Mutating a minibinder against a Nocardia DUF4254 protein

The target was a DUF4254 domain-containing protein from Nocardia.

Target sequence: MTTRALVRGDEVLPDWHELWAAVRGNRGLSTHPVTALASCLARTHRLALTGGSLVTRRRLRLICAIDAWGAEHIRAADRRVSIGAYIDQLAAAAVAADEAVRHEGATGDVLHKVFTEAARLAAGWTEIVETAAPRTYRAGPG

Starting binder sequence: MSREEKLEEKIEELAEELKKKWEEILSKVKWGKFKSKEAKRKILKEAKRQLIYFLLRKISLLEEELKDEINAEVERRLFRKAEEKMKKILEE

Predicted starting complex, target first:
Amino acid sequence: MTTRALVRGDEVLPDWHELWAAVRGNRGLSTHPVTALASCLARTHRLALTGGSLVTRRRLRLICAIDAWGAEHIRAADRRVSIGAYIDQLAAAAVAADEAVRHEGATGDVLHKVFTEAARLAAGWTEIVETAAPRTYRAGPG
Amino acid sequence: MSREEKLEEKIEELAEELKKKWEEILSKVKWGKFKSKEAKRKILKEAKRQLIYFLLRKISLLEEELKDEINAEVERRLFRKAEEKMKKILEE
Repeated sequence: MTTRALVRGDEVLPDWHELWAAVRGNRGLSTHPVTALASCLARTHRLALTGGSLVTRRRLRLICAIDAWGAEHIRAADRRVSIGAYIDQLAAAAVAADEAVRHEGATGDVLHKVFTEAARLAAGWTEIVETAAPRTYRAGPG
Repeated sequence: MSREEKLEEKIEELAEELKKKWEEILSKVKWGKFKSKEAKRKILKEAKRQLIYFLLRKISLLEEELKDEINAEVERRLFRKAEEKMKKILEE
């Protein structure tokens, strides 16, 4: 079993398809901290389907953890948007999409609505990644 | 047909569907209407959103059809190819 982590480039934030795979439970070999936290958020949303009373507190802690990571690695001018809250929405959208696909009798309208929302969030995440680039004059982790 | 051969066939089918869908989206763009870099970028951004919608829905339905047979590496390869094509359009 290999212990090496494979990292795609040196971007400060994971791209949308890495996050989408993670929130669907298919994180693969990525070790990016934001991607790992996004996977945990999705698991929390799945637990909420069973009515767990501690789910809201866990979500808020995960959102804050993502935002804390962002505060440490993203330029101050680019931190006005809570990336934790954004990824929370993406995780919720992925769980909703999975539920819709697995539910027998789901209509085309339901599928259209859930995937329209997921696509909106994924496309919007690309904008966030583009504006949250690391400091370019430093050599090392951003 | 083996599971791996079935999966590879589905990947090939999806790649062809992606190519056709992207060509369809681009054929609806009225290239002569926009005169600025910003107008072009806005229209291509919407085209990208439409392709992402197509990808997300197709991958999710394929995963449900095949159940536990799609893995993260296959999914990432398909999404990466789509993202690279979209980036090339945005740079033009």

All structures were computed rather than measured, as was every verdict on whether a mutation strengthened binding, weakened it or left it alone.

Mutant 1. Changing arginine 80 to proline, in the binder's fourth helix, was predicted to diminish binding sharply. The arginine had sat near the like-charged Arg8 of the target, but removing it this way left no reliable model of the complex. Proline lacks a backbone amide hydrogen and probably disrupted the helix. The starting design remained the reference.

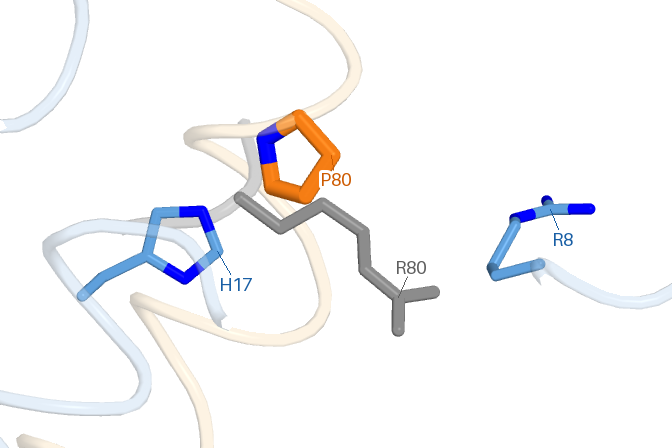
Arginine 80 to proline near target Arg8 and His17, with the old side chain gray, the new one orange and target residues blue. Here and below, any dashes link polar atoms that lie close in one sampled model; a bond that most other predictions lack is treated as absent in the text.

Mutant 2. For glutamate 63 to glutamine, in a binder loop, the predicted effect was positive. Glutamate had formed a salt bridge with target Arg24 and a hydrogen bond with Asn26, whereas glutamine only grazed them. Binder Arg80 also no longer lay near target Arg8, which may have eased repulsion, though the local contacts did not explain the gain. This mutant became the reference.

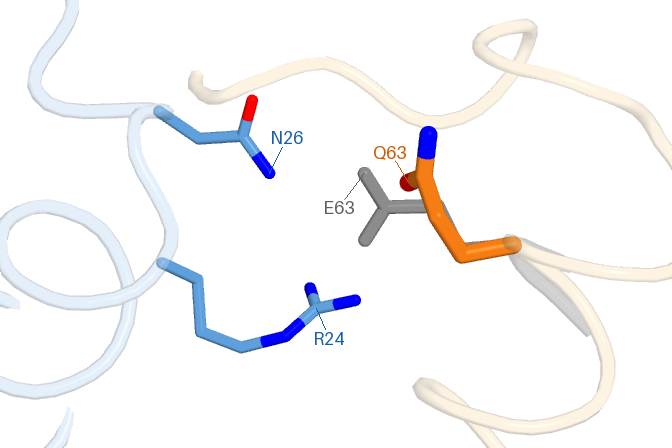
Glutamate 63 to glutamine, with target Arg24 and Asn26.

Mutant 3. Turning glutamine 63 to arginine left predicted binding about the same. Arginine reached further, packing against target Arg24 and hydrogen bonding to its backbone, but it also brought two positive charges together. These effects may have cancelled, and Gln63 stayed.

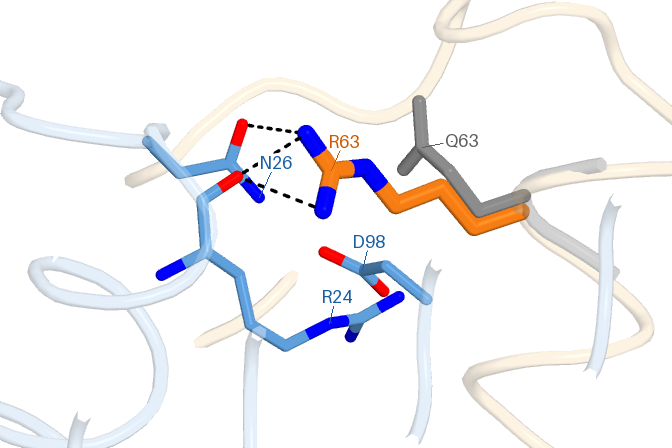
Glutamine 63 to arginine, with target Arg24, Asn26 and Asp98.

Mutant 4. Phenylalanine 79 to asparagine, in the fourth helix, had a strongly negative predicted effect. The ring had rested against target Trp16, His17 and Trp20, and without it the binder could not be placed with confidence. A small polar amide was probably a poor partner for this aromatic patch, and the mutation was dropped.

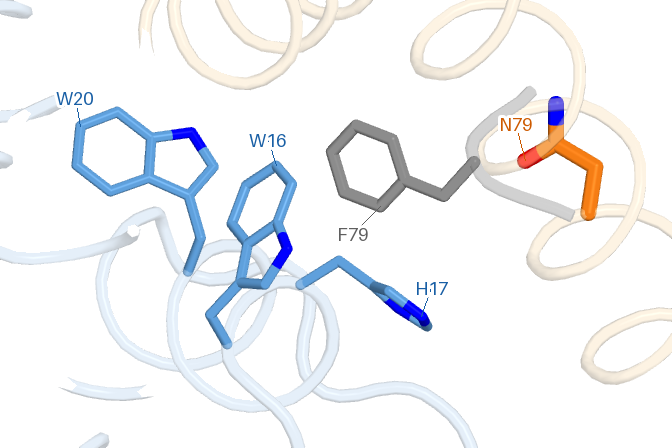
Phenylalanine 79 to asparagine, overlaid on the earlier pose, with target Trp16, His17 and Trp20.

Mutant 5. With lysine 87 to methionine, further along that helix, the predicted effect was neutral. Neither side chain made lasting contact with the target, so exchanging a charge for a hydrophobic group apparently mattered little. The reference kept its lysine.

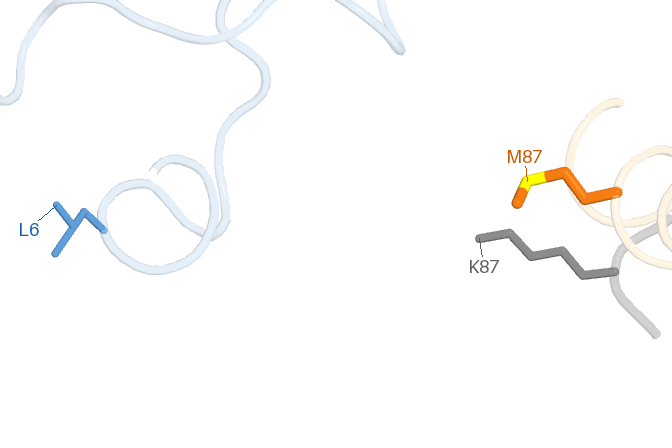
Lysine 87 to methionine, with target Leu6.

Mutant 6. Arginine 57 to aspartate, in the second helix, was predicted to diminish binding greatly. Arginine had lain against target Phe115, where its long chain could cover a nonpolar surface. Aspartate, short and negatively charged, was probably unable to do so, and no dependable binding arrangement emerged. Arg57 was retained.

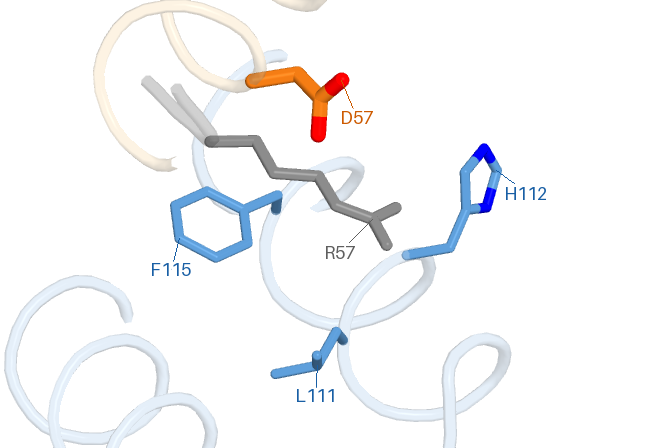
Arginine 57 to aspartate, with target Leu111, His112 and Phe115.

Mutant 7. Changing glutamate 75 to serine, in the fourth helix, was predicted to boost binding. A salt bridge to target Arg24 and a hydrogen bond to Asn26 disappeared, and serine made no persistent contact in their place. However, binder Arg76 now packed against target Asn26, and binder Lys87 paired with target Asp15. The smaller residue may have let the helix settle more favorably. Ser75 joined Gln63 in the reference.

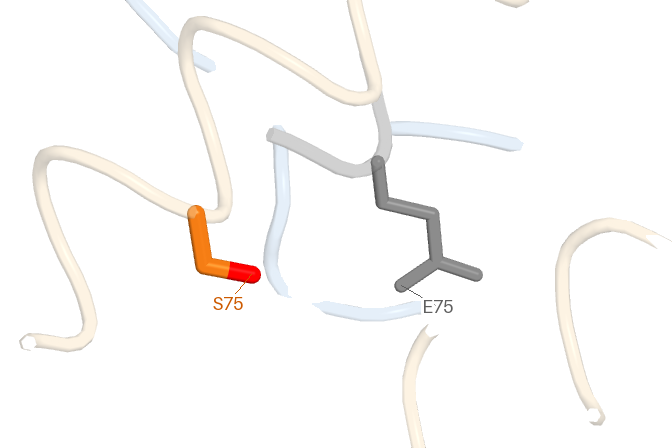
Glutamate 75 to serine, with the old binder overlaid on the new pose and no target residue near enough to draw.

Mutant 8. The predicted effect of serine 60 to arginine, in the second helix, was heavily negative. Serine had fitted against target Phe115, while the mutant gave no trustworthy complex. There was probably too little room for a long, charged side chain, and the reference was unchanged.

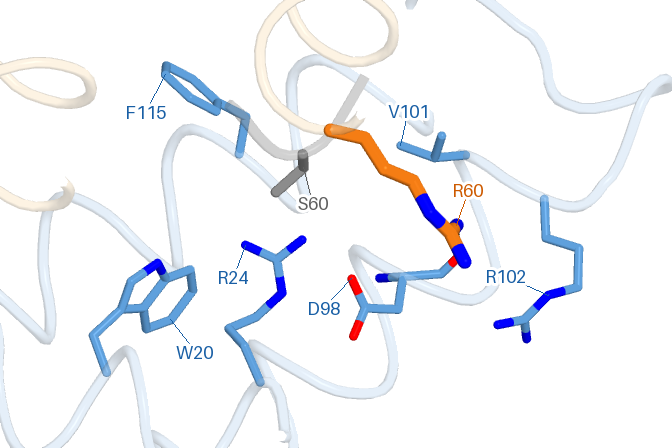
Serine 60 to arginine, with target Trp20, Arg24, Val101 and Phe115 among the residues shown.

Mutant 9. Reverting glutamine 63 to glutamate made no appreciable difference to predicted binding. In the current reference, glutamine hydrogen bonded to target Arg24 and Asn26, and glutamate exchanged these bonds for a salt bridge to Arg24. Glutamine was kept, but its earlier advantage seemed to depend on the surrounding sequence.

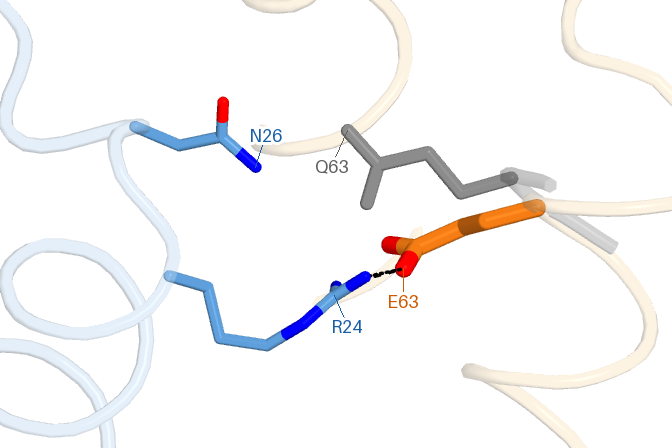
Glutamine 63 to glutamate, with target Arg24 and Asn26.

Mutant 10. Tyrosine 53 to lysine, in the second helix, was predicted to diminish binding severely. Tyrosine had hydrogen bonded to target His112 while packing against His112, Phe115 and Thr116. With lysine, the binder's placement became uncertain, presumably because a flexible, charged chain could not replace the broad ring and its hydroxyl. The mutation was discarded.

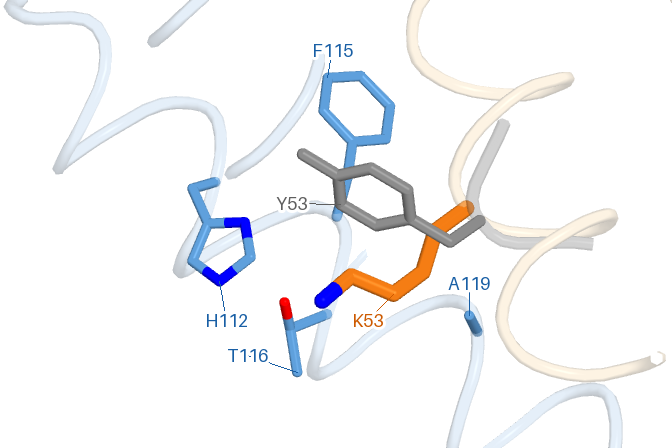
Tyrosine 53 to lysine, overlaid on the earlier pose, with target His112, Phe115, Thr116 and Ala119.

Mutant 11. For arginine 80 to tryptophan, the predicted effect was positive. Arginine had by now been hydrogen bonding to the backbone of target Arg27, whereas tryptophan spread across His17, Glu18, Ala21 and Gly28. Binder Glu84 gained a backbone hydrogen bond with target His17, although binder Arg49 lost touch with target Arg120. The surface covered by the large ring probably outweighed the losses, and Trp80 entered the reference.

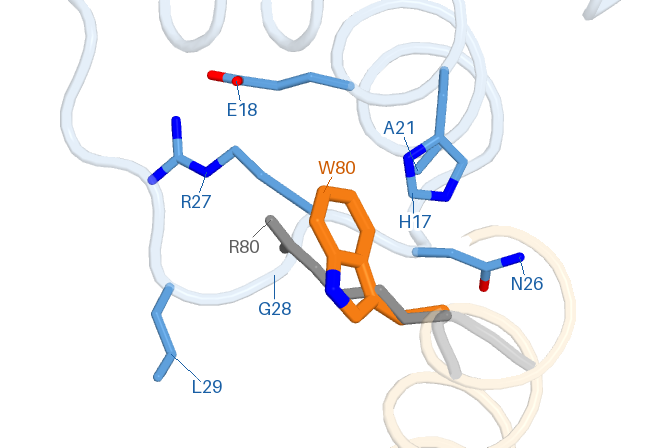
Arginine 80 to tryptophan, with target His17, Glu18, Ala21 and Gly28 among the residues shown.

Mutant 12. Arginine 76 to glutamine, in the fourth helix, left predicted binding essentially unchanged. Arginine had packed against target Gly25 and Asn26 and hydrogen bonded to the backbone of Arg27. Glutamine still touched Asn26 and bonded to the backbone of Gly25 instead, while binder Trp80 lost contact with target Gly28. Either polar side chain seemed adequate in this pose, and Arg76 stayed.

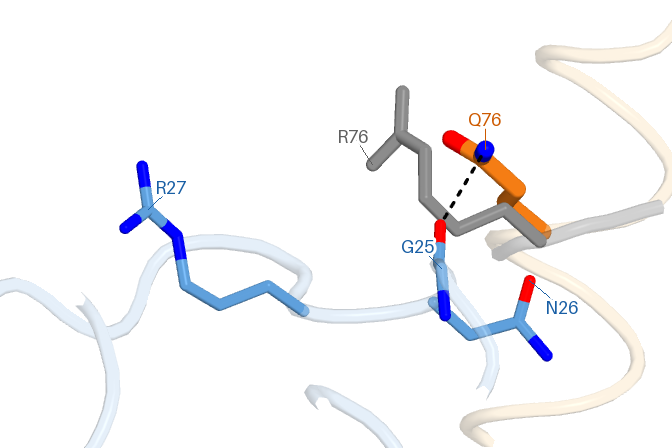
Arginine 76 to glutamine, with target Gly25, Asn26 and Arg27.

Mutant 13. Changing tryptophan 80 to lysine was predicted to diminish binding. Lysine kept none of the ring's packing, and the binder shifted, losing contacts from its Gln63 and Arg76 to target Asn26 and from its Glu84 to target His17. This supported the idea that ring packing mattered in this pose, and Trp80 was kept.

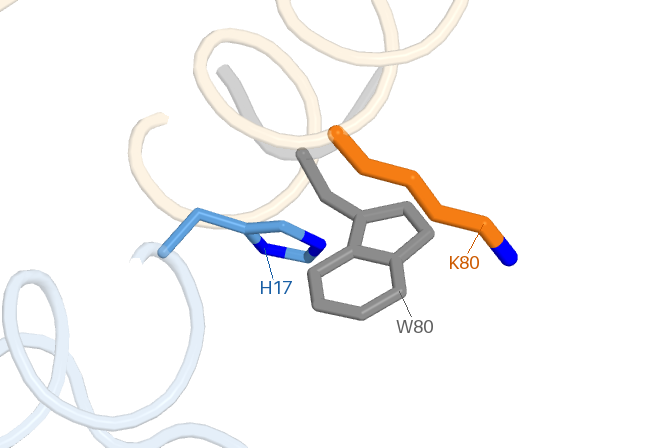
Tryptophan 80 to lysine, with the old binder overlaid on the new pose and target His17 shown.

Mutant 14. Leucine 55 to tyrosine, in the second helix, was predicted to boost binding. Leucine had hardly reached target Trp16, but the larger aromatic ring packed against it, a plausible source of the gain. The binder also moved: its Arg49 regained target Arg120, its Asp68 made a backbone hydrogen bond with target Asn26, and its Lys67 approached the like-charged target Arg24. Meanwhile, binder Arg57 left target Leu111, and binder Gln63 lost both hydrogen bonds. This mutant became the reference.

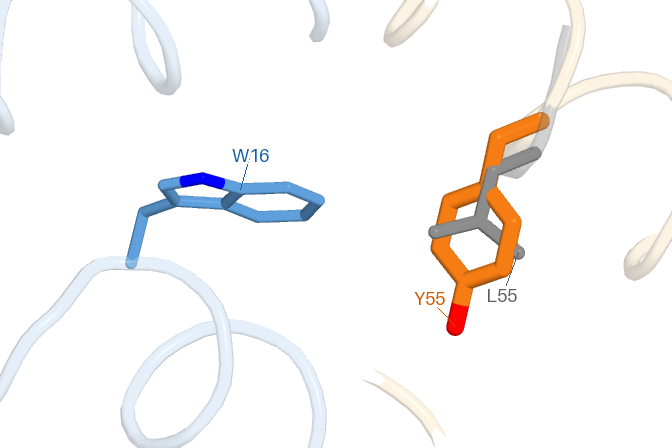
Leucine 55 to tyrosine, with target Trp16.

Mutant 15. Phenylalanine 79 to asparagine, tried on this reference, again had a strongly negative predicted effect. Phenylalanine had packed against target Trp16 and His17, while asparagine held no stable contact. The binder shifted, and its Arg49 and Asp68 lost target Arg120 and Asn26, respectively. Contacts recovered by binder Gln63 and Glu64 apparently could not make up for the missing ring, so Phe79 stayed.

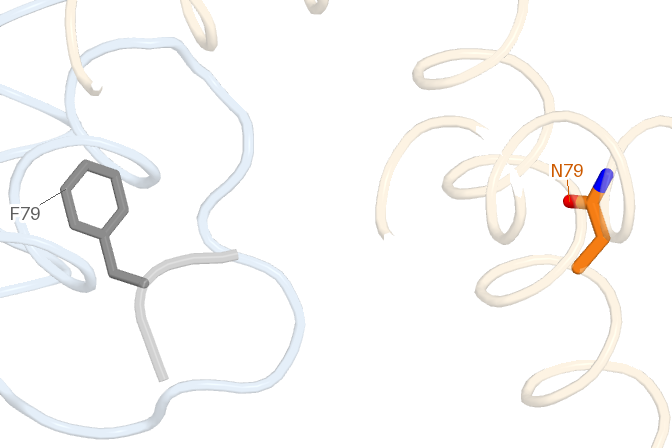
Phenylalanine 79 to asparagine, with the old binder overlaid on the new pose and no target residue near enough to draw.

Mutant 16. Phenylalanine 79 to serine was predicted to diminish binding drastically. In a displaced pose, serine touched target Asn26 instead of Trp16 and His17, and binder Lys45 and Arg49 lost their packing against target Glu127 and Arg120. Like asparagine, serine was probably too small and polar for the aromatic patch, and it was not carried forward.

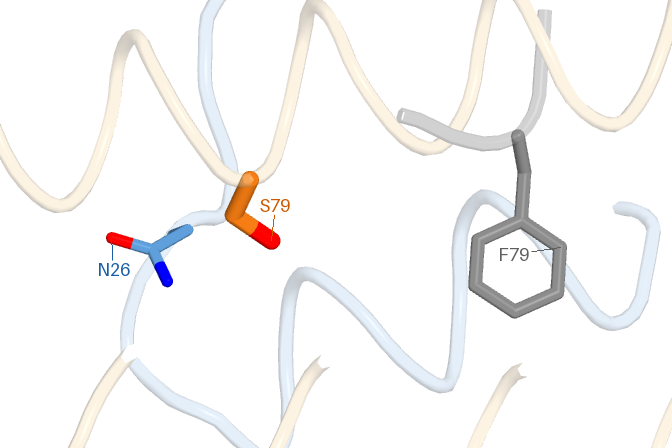
Phenylalanine 79 to serine, with the old binder overlaid on the new pose and target Asn26 shown.

Mutant 17. The predicted effect of arginine 76 to lysine was negative. In the reference's pose, arginine now formed salt bridges with target Asp15 and Glu18 and packed against His17. Lysine touched only Asn26 as the binder shifted. Charge alone thus seemed insufficient, perhaps because arginine's broad guanidinium group could better engage both acids. Glutamine had been tolerated here, but in a pose without these bridges. Arg76 was retained.

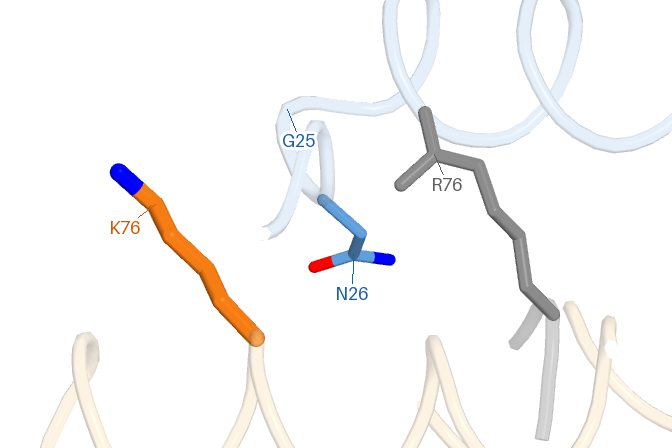
Arginine 76 to lysine, with the old binder overlaid on the new pose and target Gly25 and Asn26 shown.

Mutant 18. Arginine 49 to aspartate, in the second helix, was predicted to diminish binding greatly. Arginine had stretched along target Ala119, Arg120 and Ala123, whereas aspartate only brushed Ala119, and the binder adopted a different pose. Length and packing probably mattered more than offering an opposite charge to Arg120. The reference was unchanged.

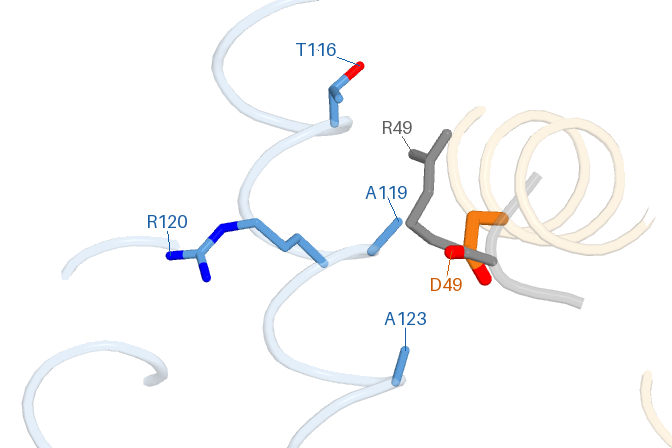
Arginine 49 to aspartate, with target Thr116, Ala119, Arg120 and Ala123.

Mutant 19. For glutamate 73 to histidine, in the fourth helix, the predicted effect was strongly negative. Neither residue consistently touched the target, so direct contacts did not explain the result. The binder nevertheless shifted, regaining its Arg57 contact with target Leu111 and its Gln63 hydrogen bonds, while its Arg49 and Asp68 lost target Arg120 and Asn26. Glu73 stayed.

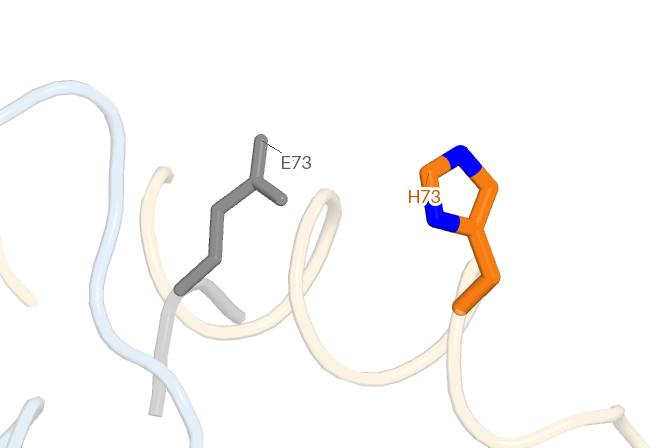
Glutamate 73 to histidine, with the old binder overlaid on the new pose and no target residue near enough to draw.

The best design was mutant 14, which combined leucine 55 to tyrosine, glutamate 63 to glutamine, glutamate 75 to serine and arginine 80 to tryptophan. It was predicted to bind far better than the starting design, with a confidently modelled interface.

Final binder sequence: MSREEKLEEKIEELAEELKKKWEEILSKVKWGKFKSKEAKRKILKEAKRQLIYFYLRKISLLQEELKDEINAEVSRRLFWKAEEKMKKILEE

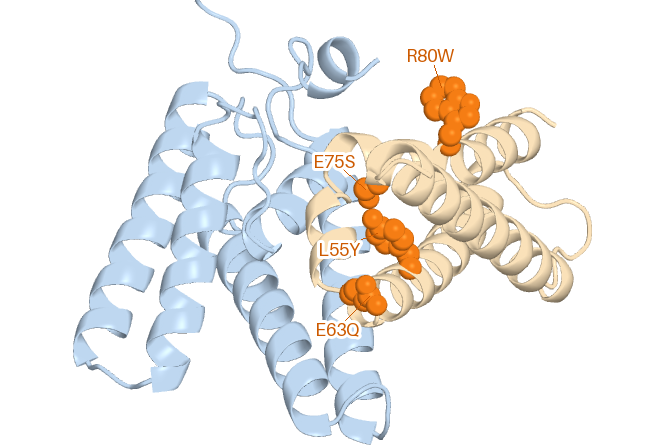
The final complex, with the target pale blue, the binder pale orange and side chains that differ from the start as orange spheres.

Against this target, the predictions favored a second helix that covered the surface from target His112 to Glu127. That meant an aromatic hydrogen-bonding residue at binder position 53, long arginines at 49 and 57, and a small residue at 60. Binder Ile52 and Leu56 added hydrophobic packing and Lys45 paired with target Glu127, though these three were never varied.

Around target Trp16 and His17, the predictions favored aromatic rings at binder positions 55 and 79, arginine at 76 to pair with target Asp15 and Glu18, and serine at 75, which ultimately hydrogen bonded to His17. Gln63 and Trp80 had helped when introduced but were not among the final interface contacts, so their value may have depended on the pose.

The predictions disfavored small polar residues at binder position 79, lysine at 53, 76 or 80, aspartate at 49 or 57, arginine at 60, proline at 80 and, for unclear reasons, histidine at 73. Overall, they favored preserving broad packing against the target's aromatic residues over preserving salt bridges to its Arg24.